The target is an RNase H family protein from Lactobacillus delbrueckii.

Target sequence: MEMTAFLESLKKLEQLGLTQQTLLFVLNSQYVIKSVSDTKDGPAWMKSWKKRDWKTANGKPVANQELWQDIDRELDKFDSSKLKFAWLRSTVSDAGSDFVDSLLIKRMDE

Starting antibody Fv, with each chain numbered sequentially: VH: QVQLQQSGPGLVKPSGTLSLTCAVSGASIYSNYYGSWVRQSPGRGLEWIGGIFGNGITNYSPSLKSRVTMSVDQPKNQFSLHLTSVTAADTAVYYCARWERFREYWGQGTLVTVSS VL: DIQLTQSPSSLSVSVGDRVTITCRASQAVYYNLAWYQQKPGKAPKLLLYAVYTRASGVPSRFSGSGSGTDFTLTISSLQPEDFATYYCQHDNDGVFFGGGTKVEIK

Here is the predicted structure of the unmutated complex.
Amino acid sequence: MEMTAFLESLKKLEQLGLTQQTLLFVLNSQYVIKSVSDTKDGPAWMKSWKKRDWKTANGKPVANQELWQDIDRELDKFDSSKLKFAWLRSTVSDAGSDFVDSLLIKRMDE
Amino acid sequence: QVQLQQSGPGLVKPSGTLSLTCAVSGASIYSNYYGSWVRQSPGRGLEWIGGIFGNGITNYSPSLKSRVTMSVDQPKNQFSLHLTSVTAADTAVYYCARWERFREYWGQGTLVTVSS
Amino acid sequence: DIQLTQSPSSLSVSVGDRVTITCRASQAVYYNLAWYQQKPGKAPKLLLYAVYTRASGVPSRFSGSGSGTDFTLTISSLQPEDFATYYCQHDNDGVFFGGGTKVEIK
């Protein structure tokens, strides 16, 4: 599941001491990207979910709420201004990056 | 048993304000409270108008946002809808709804007619 | 905004039939999809939310499936009380309903 892979990648990056690095996450899930990052289609959905105590626009529990809460807690350990996200199908092939099925993480030099 | 009782006038003049109240009974309900309004007409089907949380945060339909306000009266266990500048297009059955502990409760419905 | 298209618009069926209703979103809504039942003269009743989660008190014969843009409500064995109109709804950044599917006695 792309959410679980993303969460585990955040935990691994923390273990490696990389929370303050400029990072590009290349994901095969637009659901994860739209949830955690601002896109041309609007602000990160998680911003609204957190404001509404993890409820949808119609007041129901957000799907995968506990996993999103875990992701949010891990993201708090990072510098959000240094995290970038791209959809796998919109990126040029890139060698030398960490790659796992539908998830690619690339450190970016300052 | 949780019940939602709607009240408010069923006839409103054009350019006036539609005002409805939803009284909630039968539950201790005061964490993560959400109340909403939905209307239904033959031409438009079901249409969500907006909702309000117990802390006052509102979320309104984009198409109605400029004309709608909602409020909560926590001591009276009520929430209300106000829709201004009504026209015949606002004639519909109006429902209130509430999410509570994995279930959604609905009011009985109120036909509101906008007519001279 | 995201349009929801339900099909079919109506069904004629018998008690005991397996009923399948579809809902297609014009853009991906992923898990932000609910199903409602409505009988004439009554308020809608929530059946499912988050695609497959049954609301409290909803019988297990109602199930949901799908992801992204294509969603299905299934009634595994139709009961006499299930003749009604069924609506899908997404609640991503706004709340929008489909046009409905009327399930009628054959």
């Amino acid at each position: 599941m792309e959410m679980t892979a993303f969460l585990e990648s955040l935990k691994k990056l923390e273990q490696l001491g990389l929370t303050q690095q400029t990072l590009l996450f290349v994901l095969n899930s637009q659901y994860v990207i739209k949830s955690v990052s601002d896109t041309k289609d609007g602000p990160a959905w998680m911003k609204s979910w957190k404001k509404r105590d993890w409820k949808t626009a119609n007041g129901k529990p957000v799907a995968n709420q506990e996993l999103w809460q875990d992701i949010d807690r891990e993201l708090d350990k990072f510098d959000s201004s240094k995290l970038k996200f791209a959809w796998l199908r919109s990126t040029v092939s890139d060698a030398g990056s960490d790659f796992v099925d539908s998830l690619l993480i690339k450190r970016m030099d300052e | 048993q949780v019940q939602l009782q709607q009240s408010g006038p069923g006839l409103v003049k054009p350019s006036g304000t539609l005002s409805l109240t939803c009284a909630v009974s039968g539950a201790s309900i005061y964490s993560n409270y959400y109340g909403s309004w939905v209307r239904q007409s033959p031409g438009r089907g079901l249409e969500w108008i907006g909702g309000i949380f117990g802390n006052g945060i509102t979320n309104y339909s984009p198409s109605l946002k400029s004309r709608v306000t909602m409020s909560v009266d926590q001591p009276k266990n009520q929430f209300s809808l106000h829709l201004t500048s009504v026209t015949a297009a606002d004639t519909a059955v109006y429902y209130c709804a509430r999410w509570e502990r994995f279930r959604e409760y609905w009011g009985q419905g109120t036909l509101v007619t906008v007519s001279s | 905004d995201i349009q929801l298209t339900q099909s079919p618009s109506s069904l004629s069926v018998s008690v005991g039939d397996r009923v399948t209703i579809t809902c297609r979103a014009s853009q991906a809504v992923y898990y932000n999809l609910a199903w409602y039942q409505q009988k004439p003269g009554k308020a809608p009743k929530l059946l499912l939310y988050a695609v497959y989660t049954r609301a409290s008190g909803v019988p297990s014969r109602f199930s949901g499936s799908g992801s992204g843009t294509d969603f299905t409500l299934t009634i595994s064995s139709l009961q006499p009380e299930d003749f009604a109109t069924y609506y899908c709804q997404h609640d991503n950044d706004g709340v929008f309903f489909g046009g409905g599917t009327k399930v009628e006695i054959k």

All structures and effects described here come from a structural model, so they are plausible predictions that no experiment has checked.

## Round 1

Heavy-chain p.Tyr34Arg with light-chain p.Tyr31Leu makes predicted binding weaker. In the starting design, heavy-chain Tyr34, in CDR-H1, hydrogen-bonds to the backbone of target Ala57 and lies against Asn58 and Gly59. Light-chain Tyr31, in CDR-L1, rests on target Tyr31 and Ala63. The variant cannot be placed reliably, so its contacts are unknown. Flexible arginine and branched leucine may both be poor substitutes for a flat ring. The starting design remains the running best.

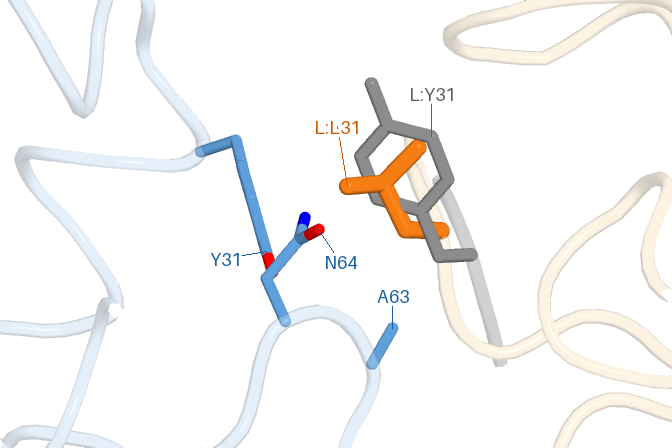
Light-chain p.Tyr31Leu near target Tyr31, Ala63 and Asn64, with the old side chain gray, the new one orange and target residues blue. In every panel, a dashed line is a polar contact in that particular model; the text counts only contacts that most of the models share.

## Round 2

In the variant with heavy-chain p.Phe53Tyr and light-chain p.Asp93Ser, the modelled interaction with the target is greatly weakened. Phe53, in CDR-H2, lies along target Arg52 and Lys55, whose long hydrocarbon stems suit a nonpolar ring. Asp93, in CDR-L3, only grazes target Trp45 and Ala57. An added hydroxyl or a lost charge could be responsible, but no dependable pose emerges to distinguish them.

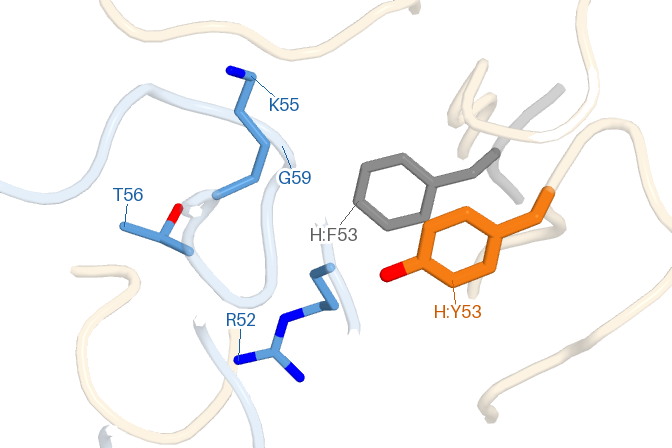
Heavy-chain p.Phe53Tyr, laid onto the earlier pose, beside target Arg52, Lys55, Thr56 and Gly59.

## Round 3

The variant with heavy-chain p.Ser36Pro and light-chain p.Asp93Tyr shows much poorer predicted binding. Ser36 just reaches target Asn58, and Asp93 is similarly peripheral, so lost contacts hardly explain the result. The new arrangement is uncertain. Proline may distort the strand at the end of CDR-H1, and Asp93 may matter for the shape or charge of its loop.

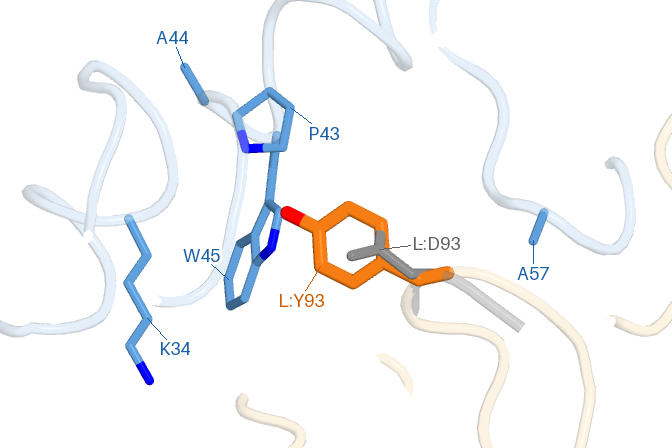
Light-chain p.Asp93Tyr, laid onto the earlier pose, near target Lys34, Trp45 and Ala57.

## Round 4

With light-chain p.Tyr49Arg and p.Gly94Gln, predicted recognition of the target is far poorer. Framework Tyr49 leans against target Lys60, while Gly94, in CDR-L3, brushes target Ala57. The model settles on no clear complex. Arginine would put a positive charge beside the lysine, making repulsion a reasonable guess, though the glutamine's effect cannot be separated out.

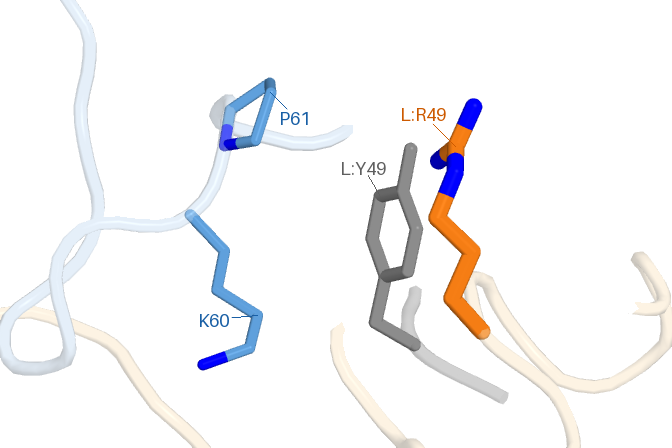
Light-chain p.Tyr49Arg, laid onto the earlier pose, beside target Lys60 and Pro61.

## Round 5

When heavy-chain p.Ser36Ala and light-chain p.Tyr31Glu are tried, binding drops sharply, per the model. Alanine removes a hydroxyl at the fringe of target Asn58. Glutamate replaces the ring that covers target Tyr31 and Ala63. The variant's position is unresolved, but a carboxylate is probably ill suited to that largely nonpolar patch.

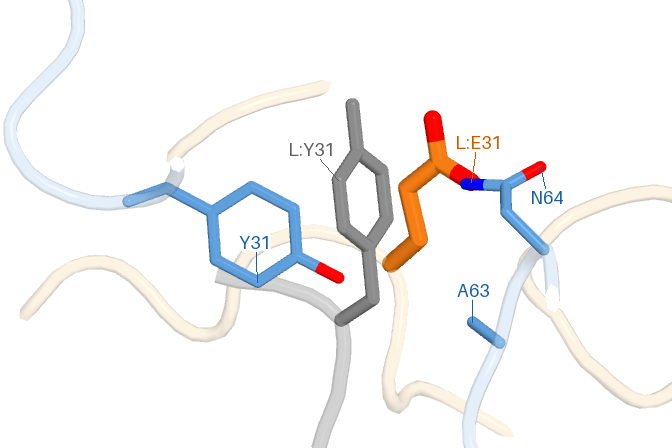
Light-chain p.Tyr31Glu near target Tyr31, Ala63 and Asn64.

## Round 6

Relative to the running best, heavy-chain p.Arg101Lys with light-chain p.Asn92Leu probably binds much better. Position 101, in CDR-H3, has no lasting target contact as either arginine or lysine. Position 92, in CDR-L3, sits against target Trp45 before and after. Leucine offers that indole ring a hydrophobic surface in place of a polar amide, which plausibly helps, although an indirect contribution from Lys101 is possible. Both swaps are carried forward in the new running best.

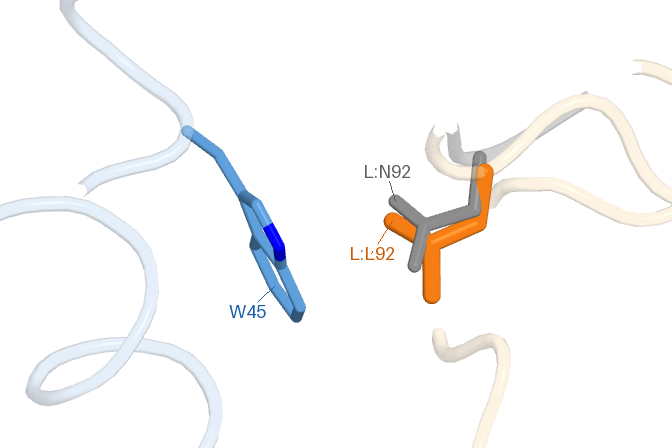
Light-chain p.Asn92Leu beside target Trp45.

## Round 7

Heavy-chain p.Tyr34Arg with light-chain p.Gly94Tyr makes predicted binding much weaker. Tyr34 again gives up its hydrogen bond and ring contacts along target Ala57 to Gly59, while a large side chain appears at position 94, near Ala57. No reliable pose results. Arginine is common to this round and round 1, and it may be unwelcome near a target loop that already carries Lys55 and Lys60.

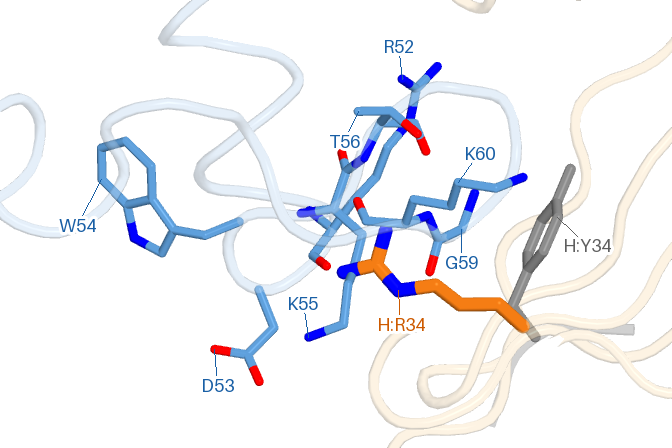
Heavy-chain p.Tyr34Arg, laid onto the earlier pose, near target Arg52, Lys55, Gly59 and Lys60.

## Round 8

In the variant with heavy-chain p.Glu104Gln and light-chain p.Leu92Val, the computed interaction is greatly weakened. Glu104, in CDR-H3, forms a salt bridge with target Lys60, which neutral glutamine cannot reproduce. Valine is shorter than leucine and may cover less of target Trp45. Either could matter, and the modelled complex is too uncertain to tell.

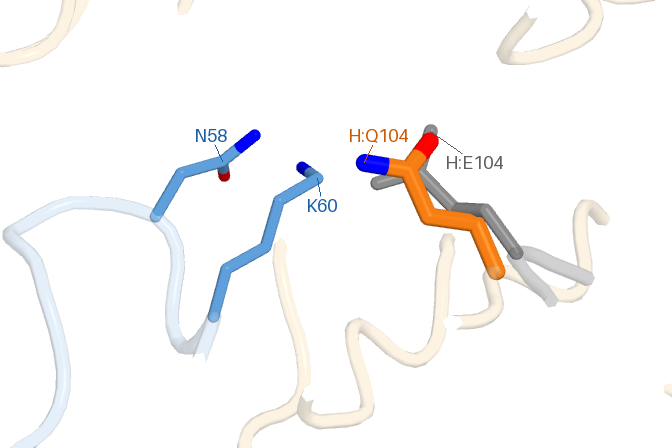
Heavy-chain p.Glu104Gln, laid onto the earlier pose, near target Asn58 and Lys60.

## Round 9

The variant with heavy-chain p.Tyr34Phe and light-chain p.Leu92Ile shows poorer predicted binding. Phe34 still lies against target Asn58 and Gly59, but without a hydroxyl it loses the hydrogen bond to the Ala57 backbone. Ile92 keeps the contact with target Trp45. Elsewhere, light-chain Tyr30 meets target Gln30, and light-chain Asp91 gains a backbone-to-backbone hydrogen bond with target Ala57. These gains evidently fall short. The missing hydroxyl is the clearest loss, though isoleucine's different branching may also count.

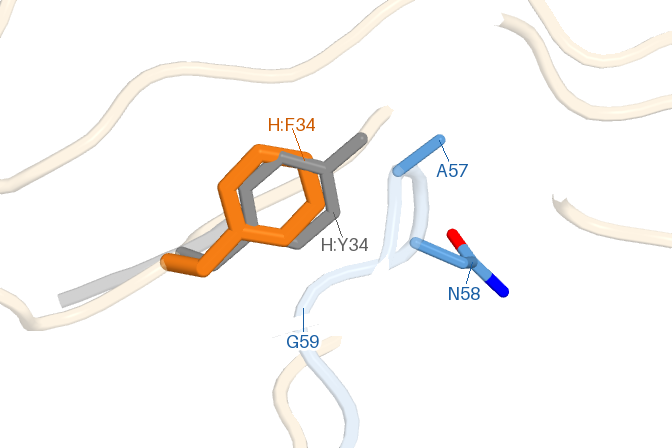
Heavy-chain p.Tyr34Phe beside target Ala57, Asn58 and Gly59.

## Round 10

With heavy-chain p.Asn59Thr and light-chain p.Tyr31Asn, modelled recognition of the target is far poorer. Position 59, in CDR-H2, trades a hydrogen bond to the backbone of target Ala57 for one to Arg52. Light-chain Asn31 leaves target Tyr31 and only skims Ala63 and Asn64. Heavy-chain Tyr34 and Trp48 gain packing against target Ala57, and heavy-chain Phe53 against Gly59, but these additions apparently cannot offset the lost ring and the shifted hydrogen bond.

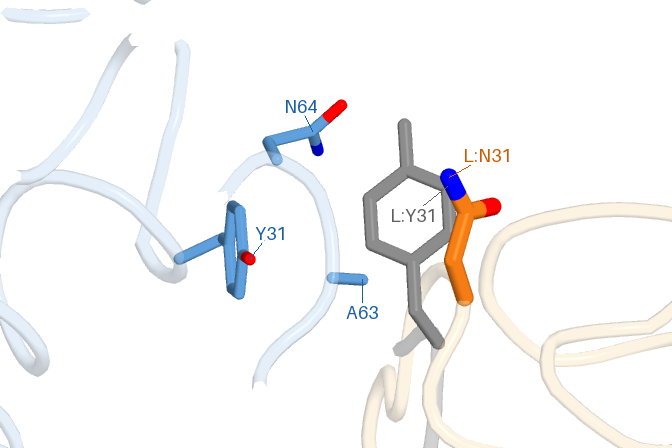
Light-chain p.Tyr31Asn near target Tyr31, Ala63 and Asn64.

## Round 11

When heavy-chain p.Phe102Asp and light-chain p.Gly94Tyr are tried, binding rises, per the model. Position 102, in CDR-H3, makes no persistent target contact in either form, and Tyr94 only brushes target Ala57, as glycine did. The one gain is between heavy-chain Phe53 and target Gly59, so direct contacts explain little. Aspartate may complement the positive charge of this target face, or either swap may adjust a loop. Since Tyr94 is tolerated here, Arg34 looks the likelier cause of the drop in round 7. Both swaps join the running best.

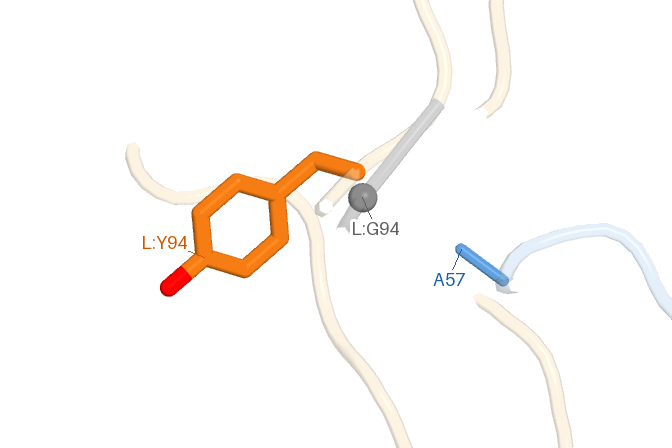
Light-chain p.Gly94Tyr near target Ala57.

## Round 12

Relative to the running best, heavy-chain p.Asp102Tyr with light-chain p.Val95Thr probably binds much worse. The first swap removes the new negative charge from a position with no stable target contact. The second alters a CDR-L3 valine that nestles against target Ala57 and Asn58. Threonine has nearly the same shape but replaces a methyl with a hydroxyl, which may be costly to bury. The variant has no trustworthy pose to test either idea.

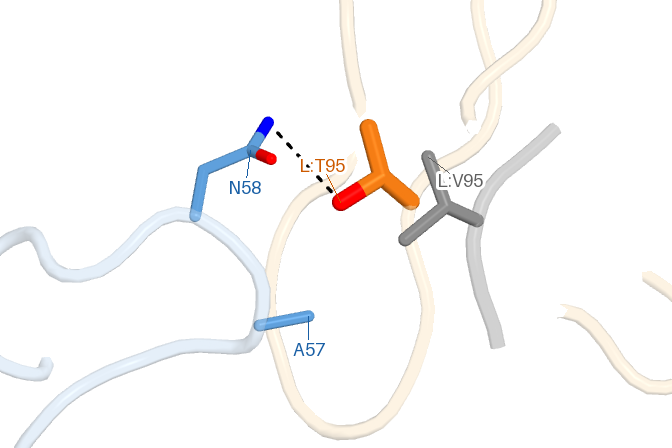
Light-chain p.Val95Thr beside target Ala57 and Asn58.

## Round 13

Heavy-chain p.Asn55His with light-chain p.Tyr31Asn makes predicted binding much weaker. Position 55, in CDR-H2, makes only glancing contact with target Lys51 before and after. Light-chain Asn31 keeps Ala63 but loses target Tyr31, and heavy-chain Phe53 slips off target Gly59. Losing the contact between the two tyrosines repeats round 10, suggesting that a small amide cannot span this patch.

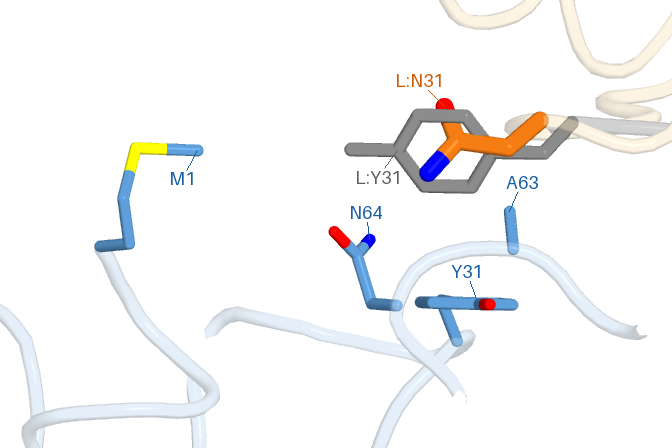
Light-chain p.Tyr31Asn near target Met1, Tyr31, Ala63 and Asn64.

## Round 14

In the variant with heavy-chain p.Glu104Pro and light-chain p.Tyr30Ile, the predicted interaction is greatly weakened. Proline cannot form the salt bridge to target Lys60, and it constrains the CDR-H3 backbone. Isoleucine replaces a CDR-L1 ring that lies against target Tyr31 and Trp45. The model cannot position this variant with confidence, perhaps because it loses an ion pair and an aromatic contact at once.

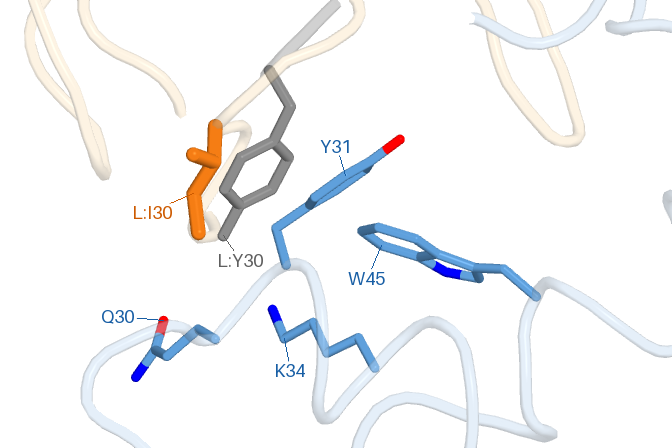
Light-chain p.Tyr30Ile near target Gln30, Tyr31, Lys34 and Trp45.

## Round 15

The variant with heavy-chain p.Tyr34His and light-chain p.Asp91Met shows much poorer computed binding. In the running best, Tyr34 hydrogen-bonds to both target Ala57 and Asn58. Asp91, in CDR-L3, hydrogen-bonds to target Thr56 and fits against Thr56, Ala57 and Asn58. Histidine has a shorter reach than tyrosine, and methionine is a poor hydrogen-bond partner. The new contacts are undetermined, but both swaps probably loosen the hold on the same loop.

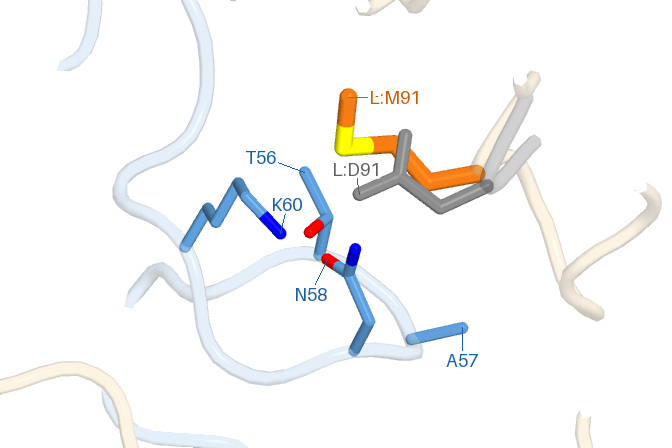
Light-chain p.Asp91Met near target Thr56, Ala57, Asn58 and Lys60.

## Round 16

With light-chain p.Leu92Phe and p.Tyr94Arg, predicted recognition of the target is poorer. Phe92 keeps target Trp45, reaches Trp49 and adds a backbone-to-backbone hydrogen bond with Ala57. Arg94, like the tyrosine, only grazes Ala57. Meanwhile, heavy-chain Tyr34 loses its hydrogen bonds to target Ala57 and Asn58 and its packing against Asn58. Heavy-chain Tyr33 steps in, bonding to the target Asn58 backbone and touching Asn58 and Gly59. The swaps seem to shift how the loop sits, so that a local gain costs a better set of contacts elsewhere.

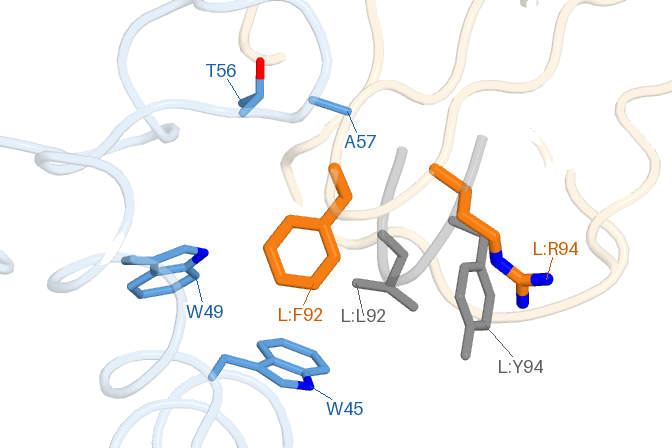
Light-chain p.Leu92Phe and p.Tyr94Arg near target Trp45, Trp49, Thr56 and Ala57.

## Round 17

When light-chain p.Tyr31His and p.Val95Ile are tried, binding falls steeply, per the model. Histidine offers a smaller, more polar ring to target Tyr31 and Ala63. Isoleucine adds a carbon where valine already meets target Ala57 and Asn58. With no convincing pose, reduced coverage at the first site and crowding at the second are only possibilities.

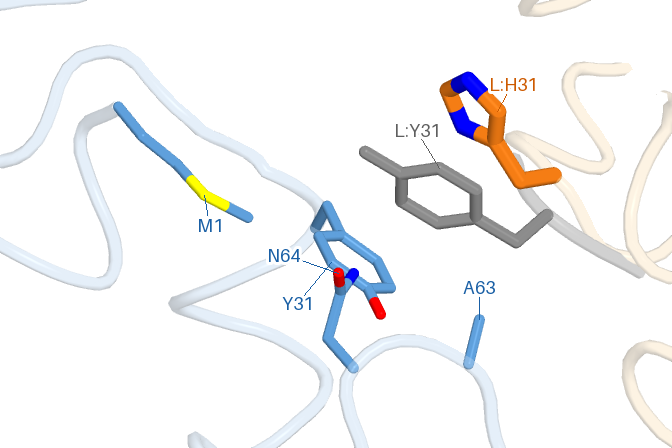
Light-chain p.Tyr31His, laid onto the earlier pose, near target Tyr31, Ala63 and Asn64.

## Round 18

Relative to the running best, heavy-chain p.Ile57Leu with light-chain p.Asp91Leu probably binds much worse. In CDR-H2, Ile57 rests against target Lys51, whereas leucine only skirts Lys51 and Arg52. Leu91 still touches target Thr56 but loses the hydrogen bond to it, along with the Ala57 and Asn58 contacts. Heavy-chain Tyr34 also loses its bond to target Asn58, and heavy-chain Phe53 leaves Gly59.

Light-chain Gln89 gains a hydrogen bond to target Asn58, the light-chain Leu92 backbone gains one to Arg52, and light-chain Tyr30 meets Gln30. Even so, as in round 15, a nonpolar residue at position 91 appears to suit the target loop poorly.

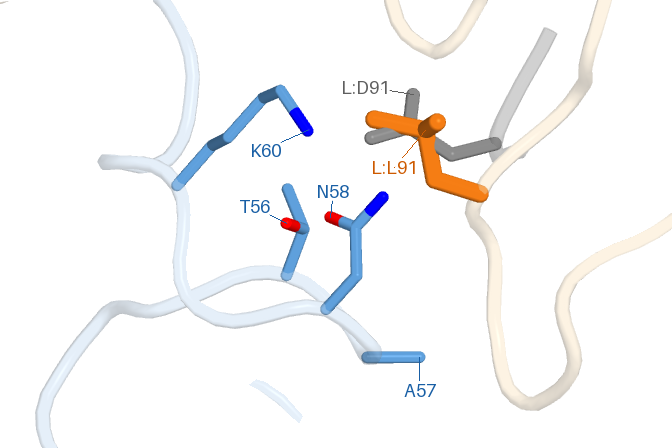
Light-chain p.Asp91Leu near target Thr56, Ala57, Asn58 and Lys60.

## The final design

The best design overall comes from round 11 and carries heavy-chain p.Arg101Lys and p.Phe102Asp with light-chain p.Asn92Leu and p.Gly94Tyr. It is predicted to bind much better than the starting design, with moderate confidence in the modelled interface.

Final sequence: VH: QVQLQQSGPGLVKPSGTLSLTCAVSGASIYSNYYGSWVRQSPGRGLEWIGGIFGNGITNYSPSLKSRVTMSVDQPKNQFSLHLTSVTAADTAVYYCARWEKDREYWGQGTLVTVSS VL: DIQLTQSPSSLSVSVGDRVTITCRASQAVYYNLAWYQQKPGKAPKLLLYAVYTRASGVPSRFSGSGSGTDFTLTISSLQPEDFATYYCQHDLDYVFFGGGTKVEIK

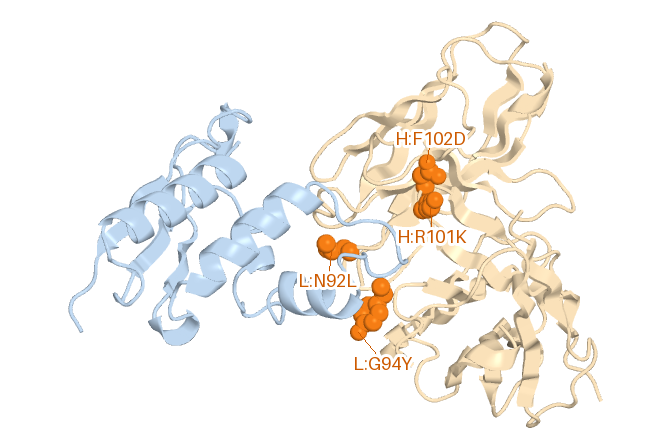
The whole final complex, with the target pale blue, the binder pale orange and the side chains that differ from the start shown as orange spheres.

## What the target favors

The predictions favor a close hold on the target loop from Thr56 to Pro61, although swaps always come in pairs, so each preference is an inference. Heavy-chain Tyr34 supplies a ring and a hydrogen-bonding hydroxyl, light-chain Asp91 a short polar partner for target Thr56, and light-chain Val95 a compact nonpolar surface. Target Lys60 is best met by an acid, heavy-chain Glu104, with heavy-chain Trp99 and light-chain Leu46 alongside.

Around that loop, the model favors tyrosines at light-chain positions 30 and 31 against target Tyr31, and leucine at light-chain position 92 against Trp45. Heavy-chain Phe53 and Ile57 provide nonpolar cover for target Lys51, Arg52 and Lys55. Heavy-chain Lys101 and Asp102 and light-chain Tyr94 accompany the predicted gains despite little or no direct contact.

The predictions argue against placing arginine near the target's lysine-bearing loop, removing the acids at heavy-chain 104 or light-chain 91, shrinking the contacting tyrosines, and adding contacts that displace heavy-chain Tyr34.